# Fitting a minibinder to the UPF0301 protein GX614_04215

A tyrosine, the only one in the binding site, sits on a strand of the UPF0301 protein GX614_04215 from Myxococcota, offering both a ring to lean on and a hydroxyl for hydrogen bonding. The site also includes largely polar loops and helices bearing leucines, isoleucines and charged residues.

Target sequence: MLHSIAQGLLIASPGLDCPFFGRSVVLMVDHGEEGSFGFALTKPSQLRFSRLRDELGLEGKRELPVLYGGPVETNSGWFLFERDPDEELGDDAIAIGDRLACSASIQRIQRFEREAPEDRRGLFFLGYSGWGPGQLEEEFKQGSWIPADLDPSLIFERDVDERWRAALDSLGIDPAFFVSRGGPAS

Starting minibinder, 66 residues long: MSPAEEIARLYEELKAQGKSPREIKEEVDRLARERGWDRDAELPEAAREYGEEILLYFVIANLLEQ

In silico complex, binder last:
Amino acid sequence: MLHSIAQGLLIASPGLDCPFFGRSVVLMVDHGEEGSFGFALTKPSQLRFSRLRDELGLEGKRELPVLYGGPVETNSGWFLFERDPDEELGDDAIAIGDRLACSASIQRIQRFEREAPEDRRGLFFLGYSGWGPGQLEEEFKQGSWIPADLDPSLIFERDVDERWRAALDSLGIDPAFFVSRGGPAS
Amino acid sequence: MSPAEEIARLYEELKAQGKSPREIKEEVDRLARERGWDRDAELPEAAREYGEEILLYFVIANLLEQ
Repeated sequence: MLHSIAQGLLIASPGLDCPFFGRSVVLMVDHGEEGSFGFALTKPSQLRFSRLRDELGLEGKRELPVLYGGPVETNSGWFLFERDPDEELGDDAIAIGDRLACSASIQRIQRFEREAPEDRRGLFFLGYSGWGPGQLEEEFKQGSWIPADLDPSLIFERDVDERWRAALDSLGIDPAFFVSRGGPAS
Repeated sequence: MSPAEEIARLYEELKAQGKSPREIKEEVDRLARERGWDRDAELPEAAREYGEEILLYFVIANLLEQ
């Protein structure tokens, strides 16, 4: 399996018929022999980031989007944030390319709120998307996923319900082409 | 009463008593074990049917345990 997809996007192909992953885009954090790990960008939550912050006793004013990152451990929380490429991350964050990182650390959330420039963006995820050993490779063989490069505008600027189509558009893929294939005789 | 409804009720009772996120998580886990329920399956159902806030409390409990 190509390591280049380890920190990129997986776009659900138009034919993927899965309740959670159909018409989704997943930000991949890690991919290796023991499996893969990432966050869906296409499943919004009604929970407010300010509630999380207040209950944790943290300072800050930001209202970050809260999304369901996947069906695994929806009681876990992950903070995705923008960073400078040379910014020190320490042991409690995972770099994602040069300009992003994710963390399950309260201290990282507080540091972001106190110290990050106002224009730095972030997302908070409930749960994550996971694949066991060999599972993602098999799903690629079945045509379930289309790989793409990281795209900060897709991650932070596009509305959640537009992200899947925007991701396909960025690759020149028209989902109507798949839908125009008719029944058995066509 | 469904498992998801019983979990949501317990959550609301404990929240009304001022219990911490850790205490709420512990009691919901205990209920699920006593009843033989799959907490991981029922918690998302409770959130979907009775309000997502219960997930927030579990997330907070897990973050604080680090």

All structures and binding outcomes here are a model's predictions, not measurements.

The starting binder docks mainly through helix 4, from Glu52 beside the target's Tyr68 to Leu63 and Leu64 beside the target's Leu56. Each round makes substitutions in the incumbent, the best design so far, and is judged against it.

Round 1. p.Leu55Ser is predicted to impair binding severely. Leu55, on binder helix 4, rests against the target's Tyr68 and Thr74, and with serine there the model cannot place the binder reliably. A small polar side chain probably fails to cover the tyrosine ring and threonine methyl. Leucine stays.

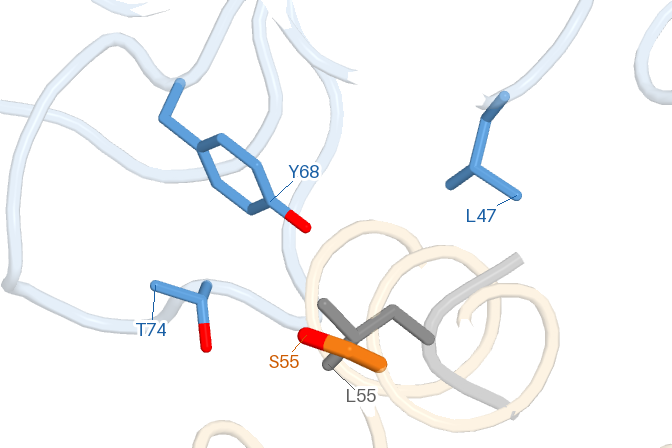
p.Leu55Ser laid onto the earlier pose, with the old side chain gray, the new one orange and target Leu47, Tyr68 and Thr74 blue. In every panel, a dashed line is a polar contact in that particular model; the text follows the consensus of the predictions, so the two can differ.

Round 2. Following p.Glu53Leu/p.Leu55Val, predicted affinity falls far below the incumbent's. No dependable pose emerges. On helix 4, leucine cannot replace Glu53's salt bridge to target Arg51, and valine has less reach toward target Tyr68 and Thr74. Either loss could be responsible, and both substitutions are dropped.

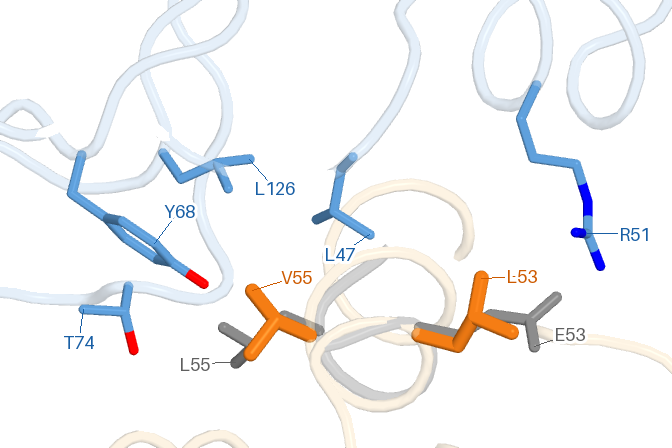
p.Glu53Leu/p.Leu55Val with target Leu47, Arg51, Tyr68, Thr74 and Leu126.

Round 3. The computed outcome of p.Lys25Leu/p.Glu52Tyr is a greatly destabilized complex. Its geometry is uncertain, and the pair is discarded. Lys25, on binder helix 2, has no lasting target contact, whereas Glu52 on helix 4 hydrogen-bonds to the target's Ser45, Tyr68 and Gln46 backbone. Losing that carboxylate is the likelier cause, though this round does not isolate it.

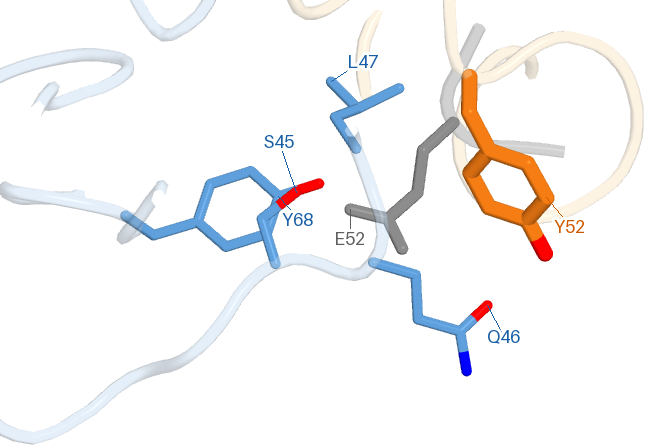
p.Glu52Tyr laid onto the earlier pose, beside target Ser45, Gln46, Leu47 and Tyr68.

Round 4. p.Leu56Trp/p.Val59Gln sharply weakens predicted binding. On helix 4, binder Leu56 nestles against target Leu47, Arg51 and Leu52, while binder Val59 meets target Asn75, Ser76 and Phe124. Tryptophan may be too bulky or glutamine too polar, but there is no trustworthy pose to decide from. Neither is kept.

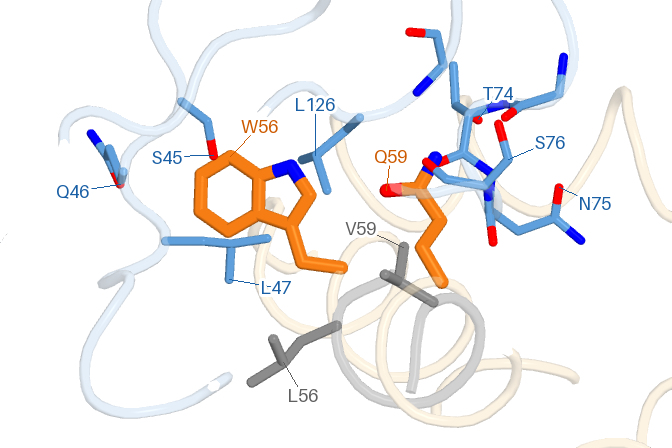
p.Leu56Trp/p.Val59Gln laid onto the earlier pose, among target residues including Leu47, Asn75, Ser76 and Leu126.

Round 5. The likely effect of p.Arg39Asn is that binding gets neither stronger nor weaker. Arg39, on binder helix 3, only grazes target Asn75, so there seems little to lose when the shorter asparagine lets go. Binder Val59 picks up target Leu126 without evident benefit, and the incumbent stands.

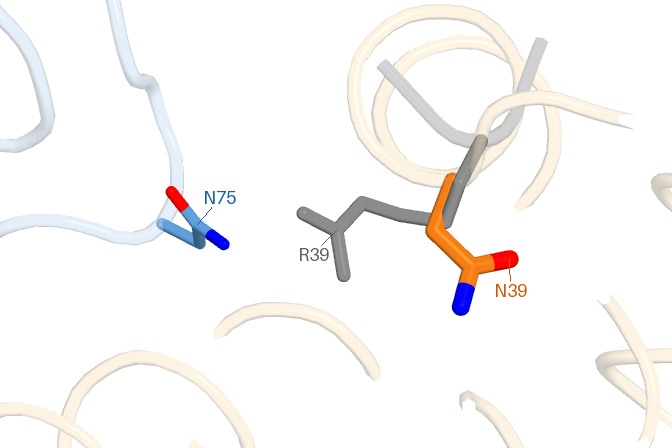
p.Arg39Asn near target Asn75.

Round 6. Per the model, p.Glu52Leu probably impairs recognition of the target severely. The binder no longer docks convincingly. Leucine could still offer packing, but it cannot hydrogen-bond to target Ser45, Tyr68 or the Gln46 backbone, which suggests that glutamate's polar tip is what matters. Glu52 stays.

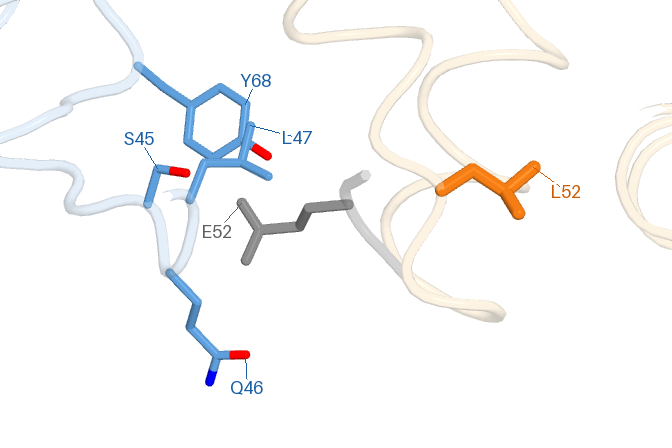
p.Glu52Leu laid onto the earlier pose, beside target Ser45, Gln46, Leu47 and Tyr68.

Round 7. p.Arg39Phe/p.Leu55Lys registers in the model as a large impairment. The pose is unresolved, but lysine would bring a charge to where binder Leu55 covers target Tyr68 and Thr74. Rounds 1 and 5 make it the stronger suspect without clearing the phenylalanine. Both are dropped.

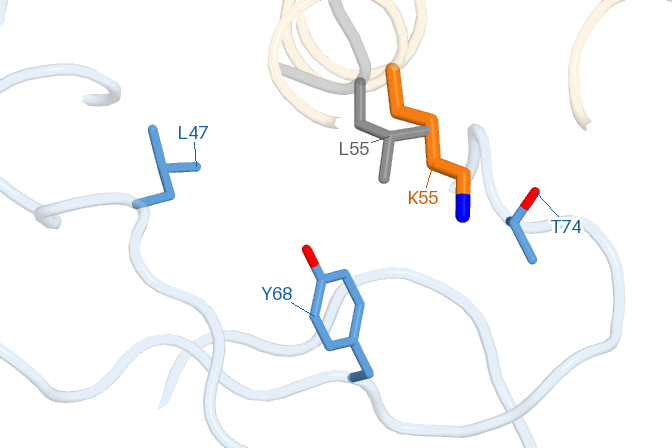
p.Leu55Lys with target Leu47, Tyr68 and Thr74.

Round 8. With p.Leu56His/p.Leu64Ala, modelled affinity decreases relative to the incumbent. Binder His56 hydrogen-bonds to target Ser45 and Tyr68, giving up leucine's packing against target Arg51 and Leu52. It may compete with binder Glu52, which loses its own bond to that serine. Further along helix 4, Ala64 hardly reaches target Leu56. The pair is set aside.

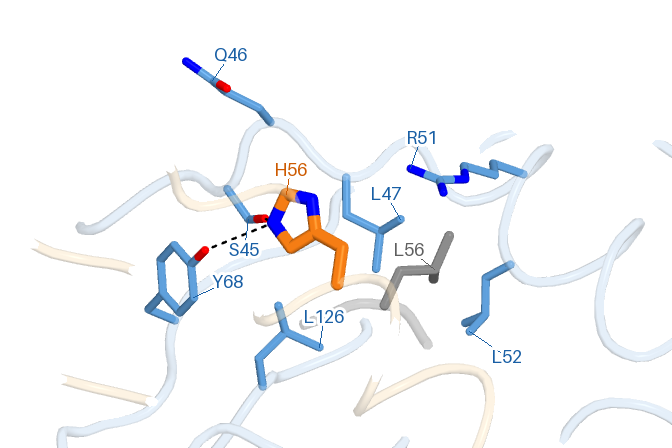
p.Leu56His among target residues including Ser45, Leu47, Arg51, Leu52 and Tyr68.

Round 9. p.Leu63Phe stabilizes the predicted complex. Leucine at this helix 4 position touches target Leu56 and Ile106. Phenylalanine keeps both and also reaches target Leu52, Gly77, Ile109 and Phe124, apparently filling a hydrophobic pocket that was partly empty. Binder Gln66 also gains a hydrogen bond to the target's Ile106 backbone. This variant becomes the incumbent.

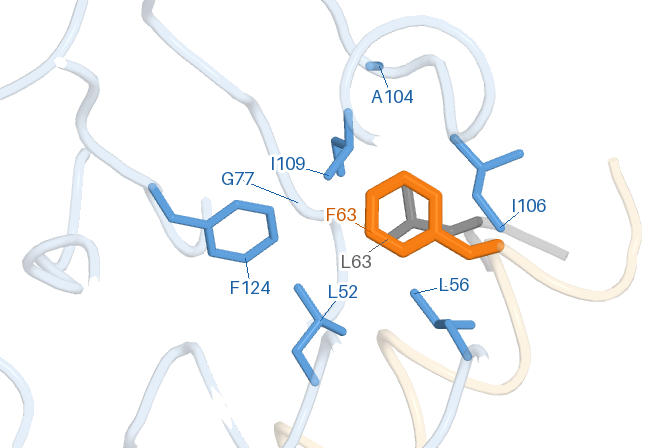
p.Leu63Phe among target residues including Leu52, Leu56, Ile106, Ile109 and Phe124.

Round 10. p.Pro44Met/p.Phe58Met improves computed binding. On helix 3, Pro44 merely brushes target Thr74, while the longer, flexible methionine lies against target Phe20, Tyr68 and Thr74. Nearby, binder Arg39 and Asp40 gain hydrogen bonds to target Asn75 and the Glu73 backbone, respectively. On helix 4, Met58 meets target Asn75 as phenylalanine did. Closer engagement of helix 3 is a plausible explanation, but neither substitution is tested alone. Both carry forward.

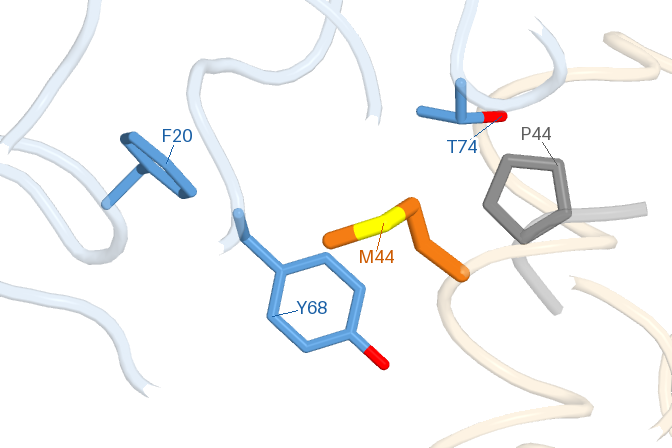
p.Pro44Met with target Phe20, Tyr68 and Thr74.

Round 11. The expected effect of p.Glu52Lys/p.Phe63Ile is much weaker binding. The model settles on no clear arrangement. Lysine reverses the charge facing target Ser45 and Tyr68, and isoleucine takes the ring out of the pocket by target Phe124. Either might suffice, and the incumbent holds.

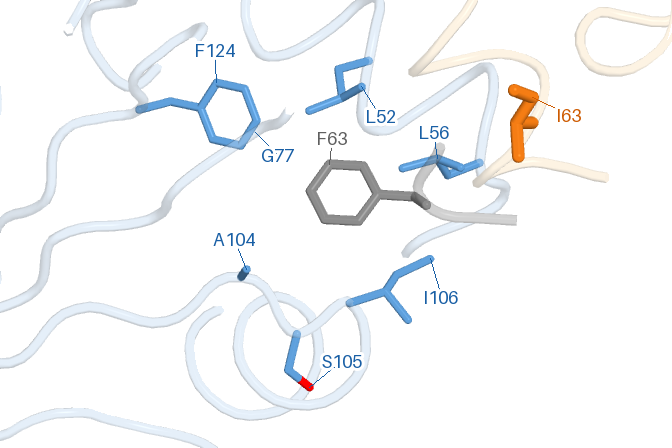
p.Phe63Ile laid onto the earlier pose, with target residues including Leu52, Leu56, Ile106 and Phe124.

Round 12. According to the model, p.Asp40Glu/p.Ala47Phe probably does great harm to recognition. On helix 3, Asp40 hydrogen-bonds to the target loop at Glu73 and Thr74, and Ala47 sits just within reach of target Tyr68. Glutamate could overshoot the loop or phenylalanine crowd the tyrosine, though the docking is too uncertain to tell. Neither is kept.

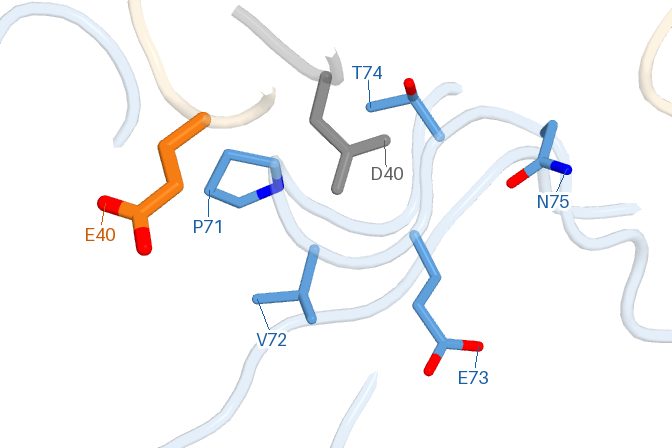
p.Asp40Glu laid onto the earlier pose, beside target Pro71 through Asn75.

Round 13. p.Leu56Ser/p.Phe63Leu brings a major predicted impairment. Binder Ser56 retains target Leu47 but loses Arg51 and Leu52, while binder Leu63 retreats to target Leu56 and Ile106, reversing round 9. Thinner hydrophobic packing at both positions probably explains the result, and the pair is rejected.

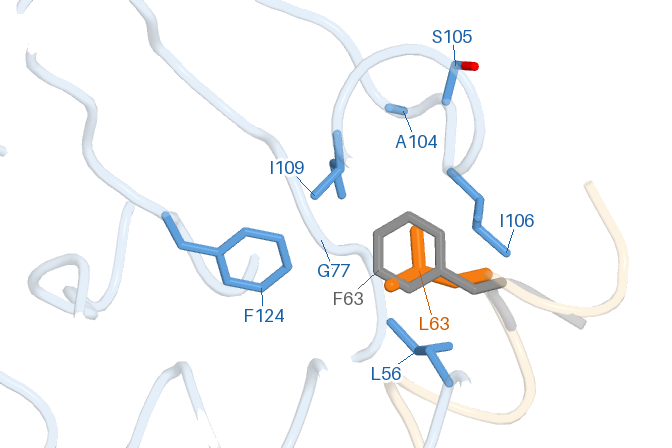
p.Phe63Leu among target residues including Leu56, Ile106, Ile109 and Phe124.

Round 14. After p.Gln66His, predicted affinity stays near the incumbent's. The binder's terminal Gln66 hydrogen-bonds to the backbone of target Ala104 and Ile106, while histidine makes no persistent contact. Such bonds may be worth little at a chain end, where water competes for them. Glutamine remains.

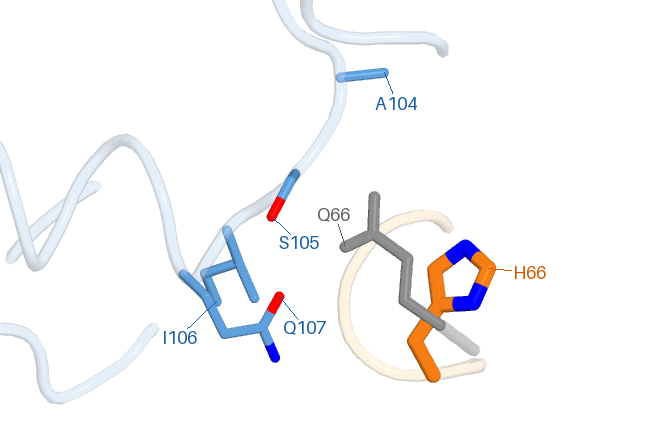
p.Gln66His near target Ala104, Ser105, Ile106 and Gln107.

Round 15. The modelled outcome of p.Glu53Asp/p.Ile54Val is a more stable complex. On helix 4, the shorter Asp53 preserves the salt bridge to target Arg51, and position 54 stays off the interface. Binder Glu52 gains a hydrogen bond to the target's Leu47 backbone, and binder Leu55 reaches target Leu126. The helix may seat a little differently, though the contacts do not reveal which substitution is responsible. Both join the incumbent.

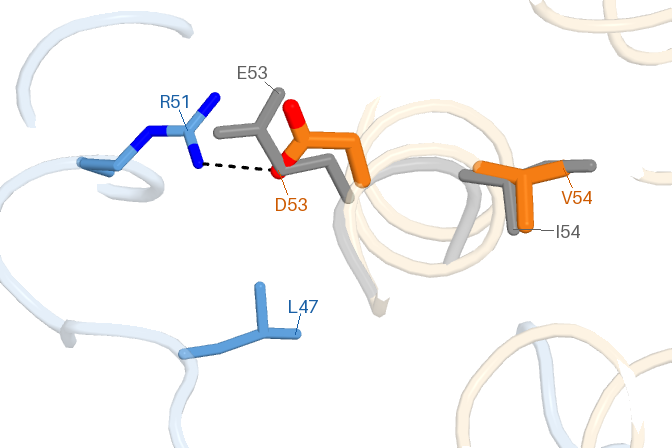
p.Glu53Asp/p.Ile54Val with target Leu47 and Arg51.

Round 16. p.Leu43Ile/p.Phe63Gln greatly weakens computed binding. Position 43, on binder helix 3, is marginal to the interface before and after. Binder Gln63 hydrogen-bonds to the target's Gly77 backbone but keeps only Ile106 as a packing partner, probably a poor trade in a greasy pocket. Both substitutions are dropped.

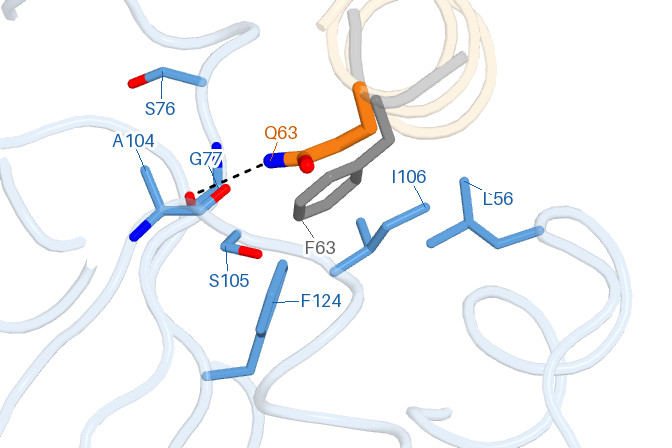
p.Phe63Gln among target residues including Leu56, Gly77, Ile106 and Phe124.

Round 17. With p.Leu56Phe/p.Ile60Leu, binding is expected to be about as strong as before. On helix 4, Phe56 keeps leucine's partners and adds target Glu55, while Leu60 extends beyond target Glu55 to Leu52 and Leu56. The broader contact brings no clear gain, for reasons the structure leaves open. The incumbent stays.

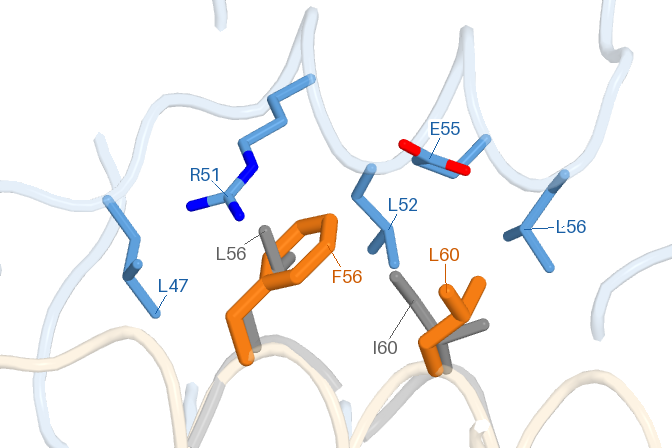
p.Leu56Phe/p.Ile60Leu with target Leu47, Arg51, Leu52, Glu55 and Leu56.

Round 18. Per the model, p.Gln66Trp probably impairs recognition of the target. The bonds to the target's Ala104 and Ile106 backbone disappear, but histidine loses them too without penalty. Here binder Phe63 also loses touch with target Leu52, so the bulky tryptophan may disturb the neighbouring pocket. Glutamine is retained.

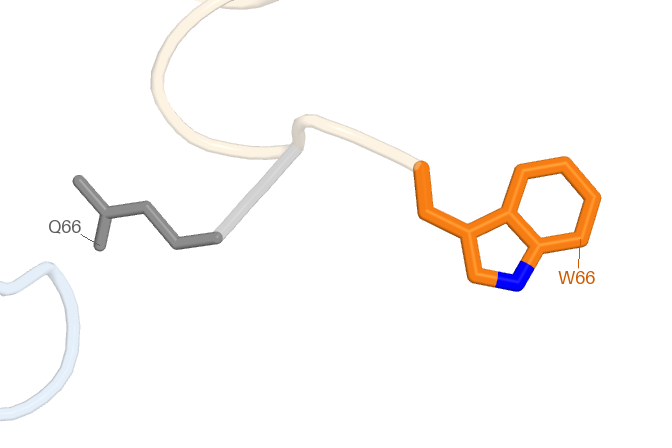
p.Gln66Trp with the old binder laid onto the new pose and no target residue close enough to draw.

The best design is the incumbent from round 15, carrying p.Pro44Met/p.Glu53Asp/p.Ile54Val/p.Phe58Met/p.Leu63Phe. It is predicted to bind far better than the starting design, through a confidently modelled interface.

Final sequence: MSPAEEIARLYEELKAQGKSPREIKEEVDRLARERGWDRDAELMEAAREYGEDVLLYMVIANFLEQ

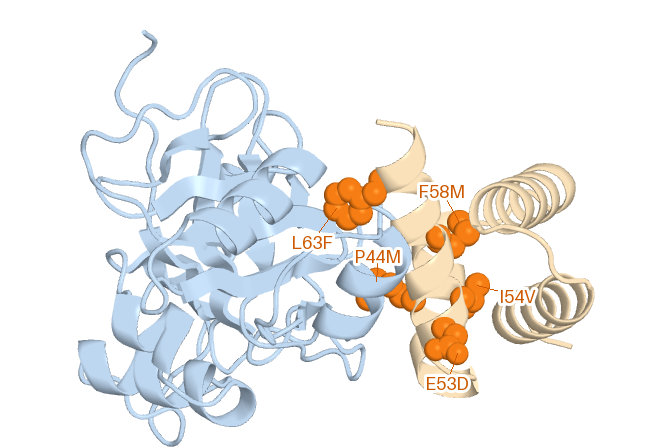
The final complex, with the target pale blue, the binder pale orange and the side chains that differ from the start as orange spheres.

The predictions favor a binder anchored along helix 4, with glutamate at 52 to hydrogen-bond to target Ser45, Tyr68 and the nearby backbone, and phenylalanine at 63 to fill the pocket lined by target Leu52, Leu56, Ile106, Ile109 and Phe124. Between these anchors they favor an acidic residue at 53 facing target Arg51, leucine at 55 against target Tyr68, and a hydrophobic side chain such as leucine or phenylalanine at 56. On helix 3, the favored design adds Met44 against target Phe20 and Thr74, with Arg39 and Asp40 bonding to the target's Glu73 to Asn75 loop.

The clearest things to avoid in the binder are losing the carboxylate at 52, a small polar residue at 55, giving up the ring at 63 and tryptophan at 66. Paired substitutions also caution, less directly, against valine or lysine at 55, serine, histidine or tryptophan at 56, glutamine at 59, and larger side chains at 40 or 47.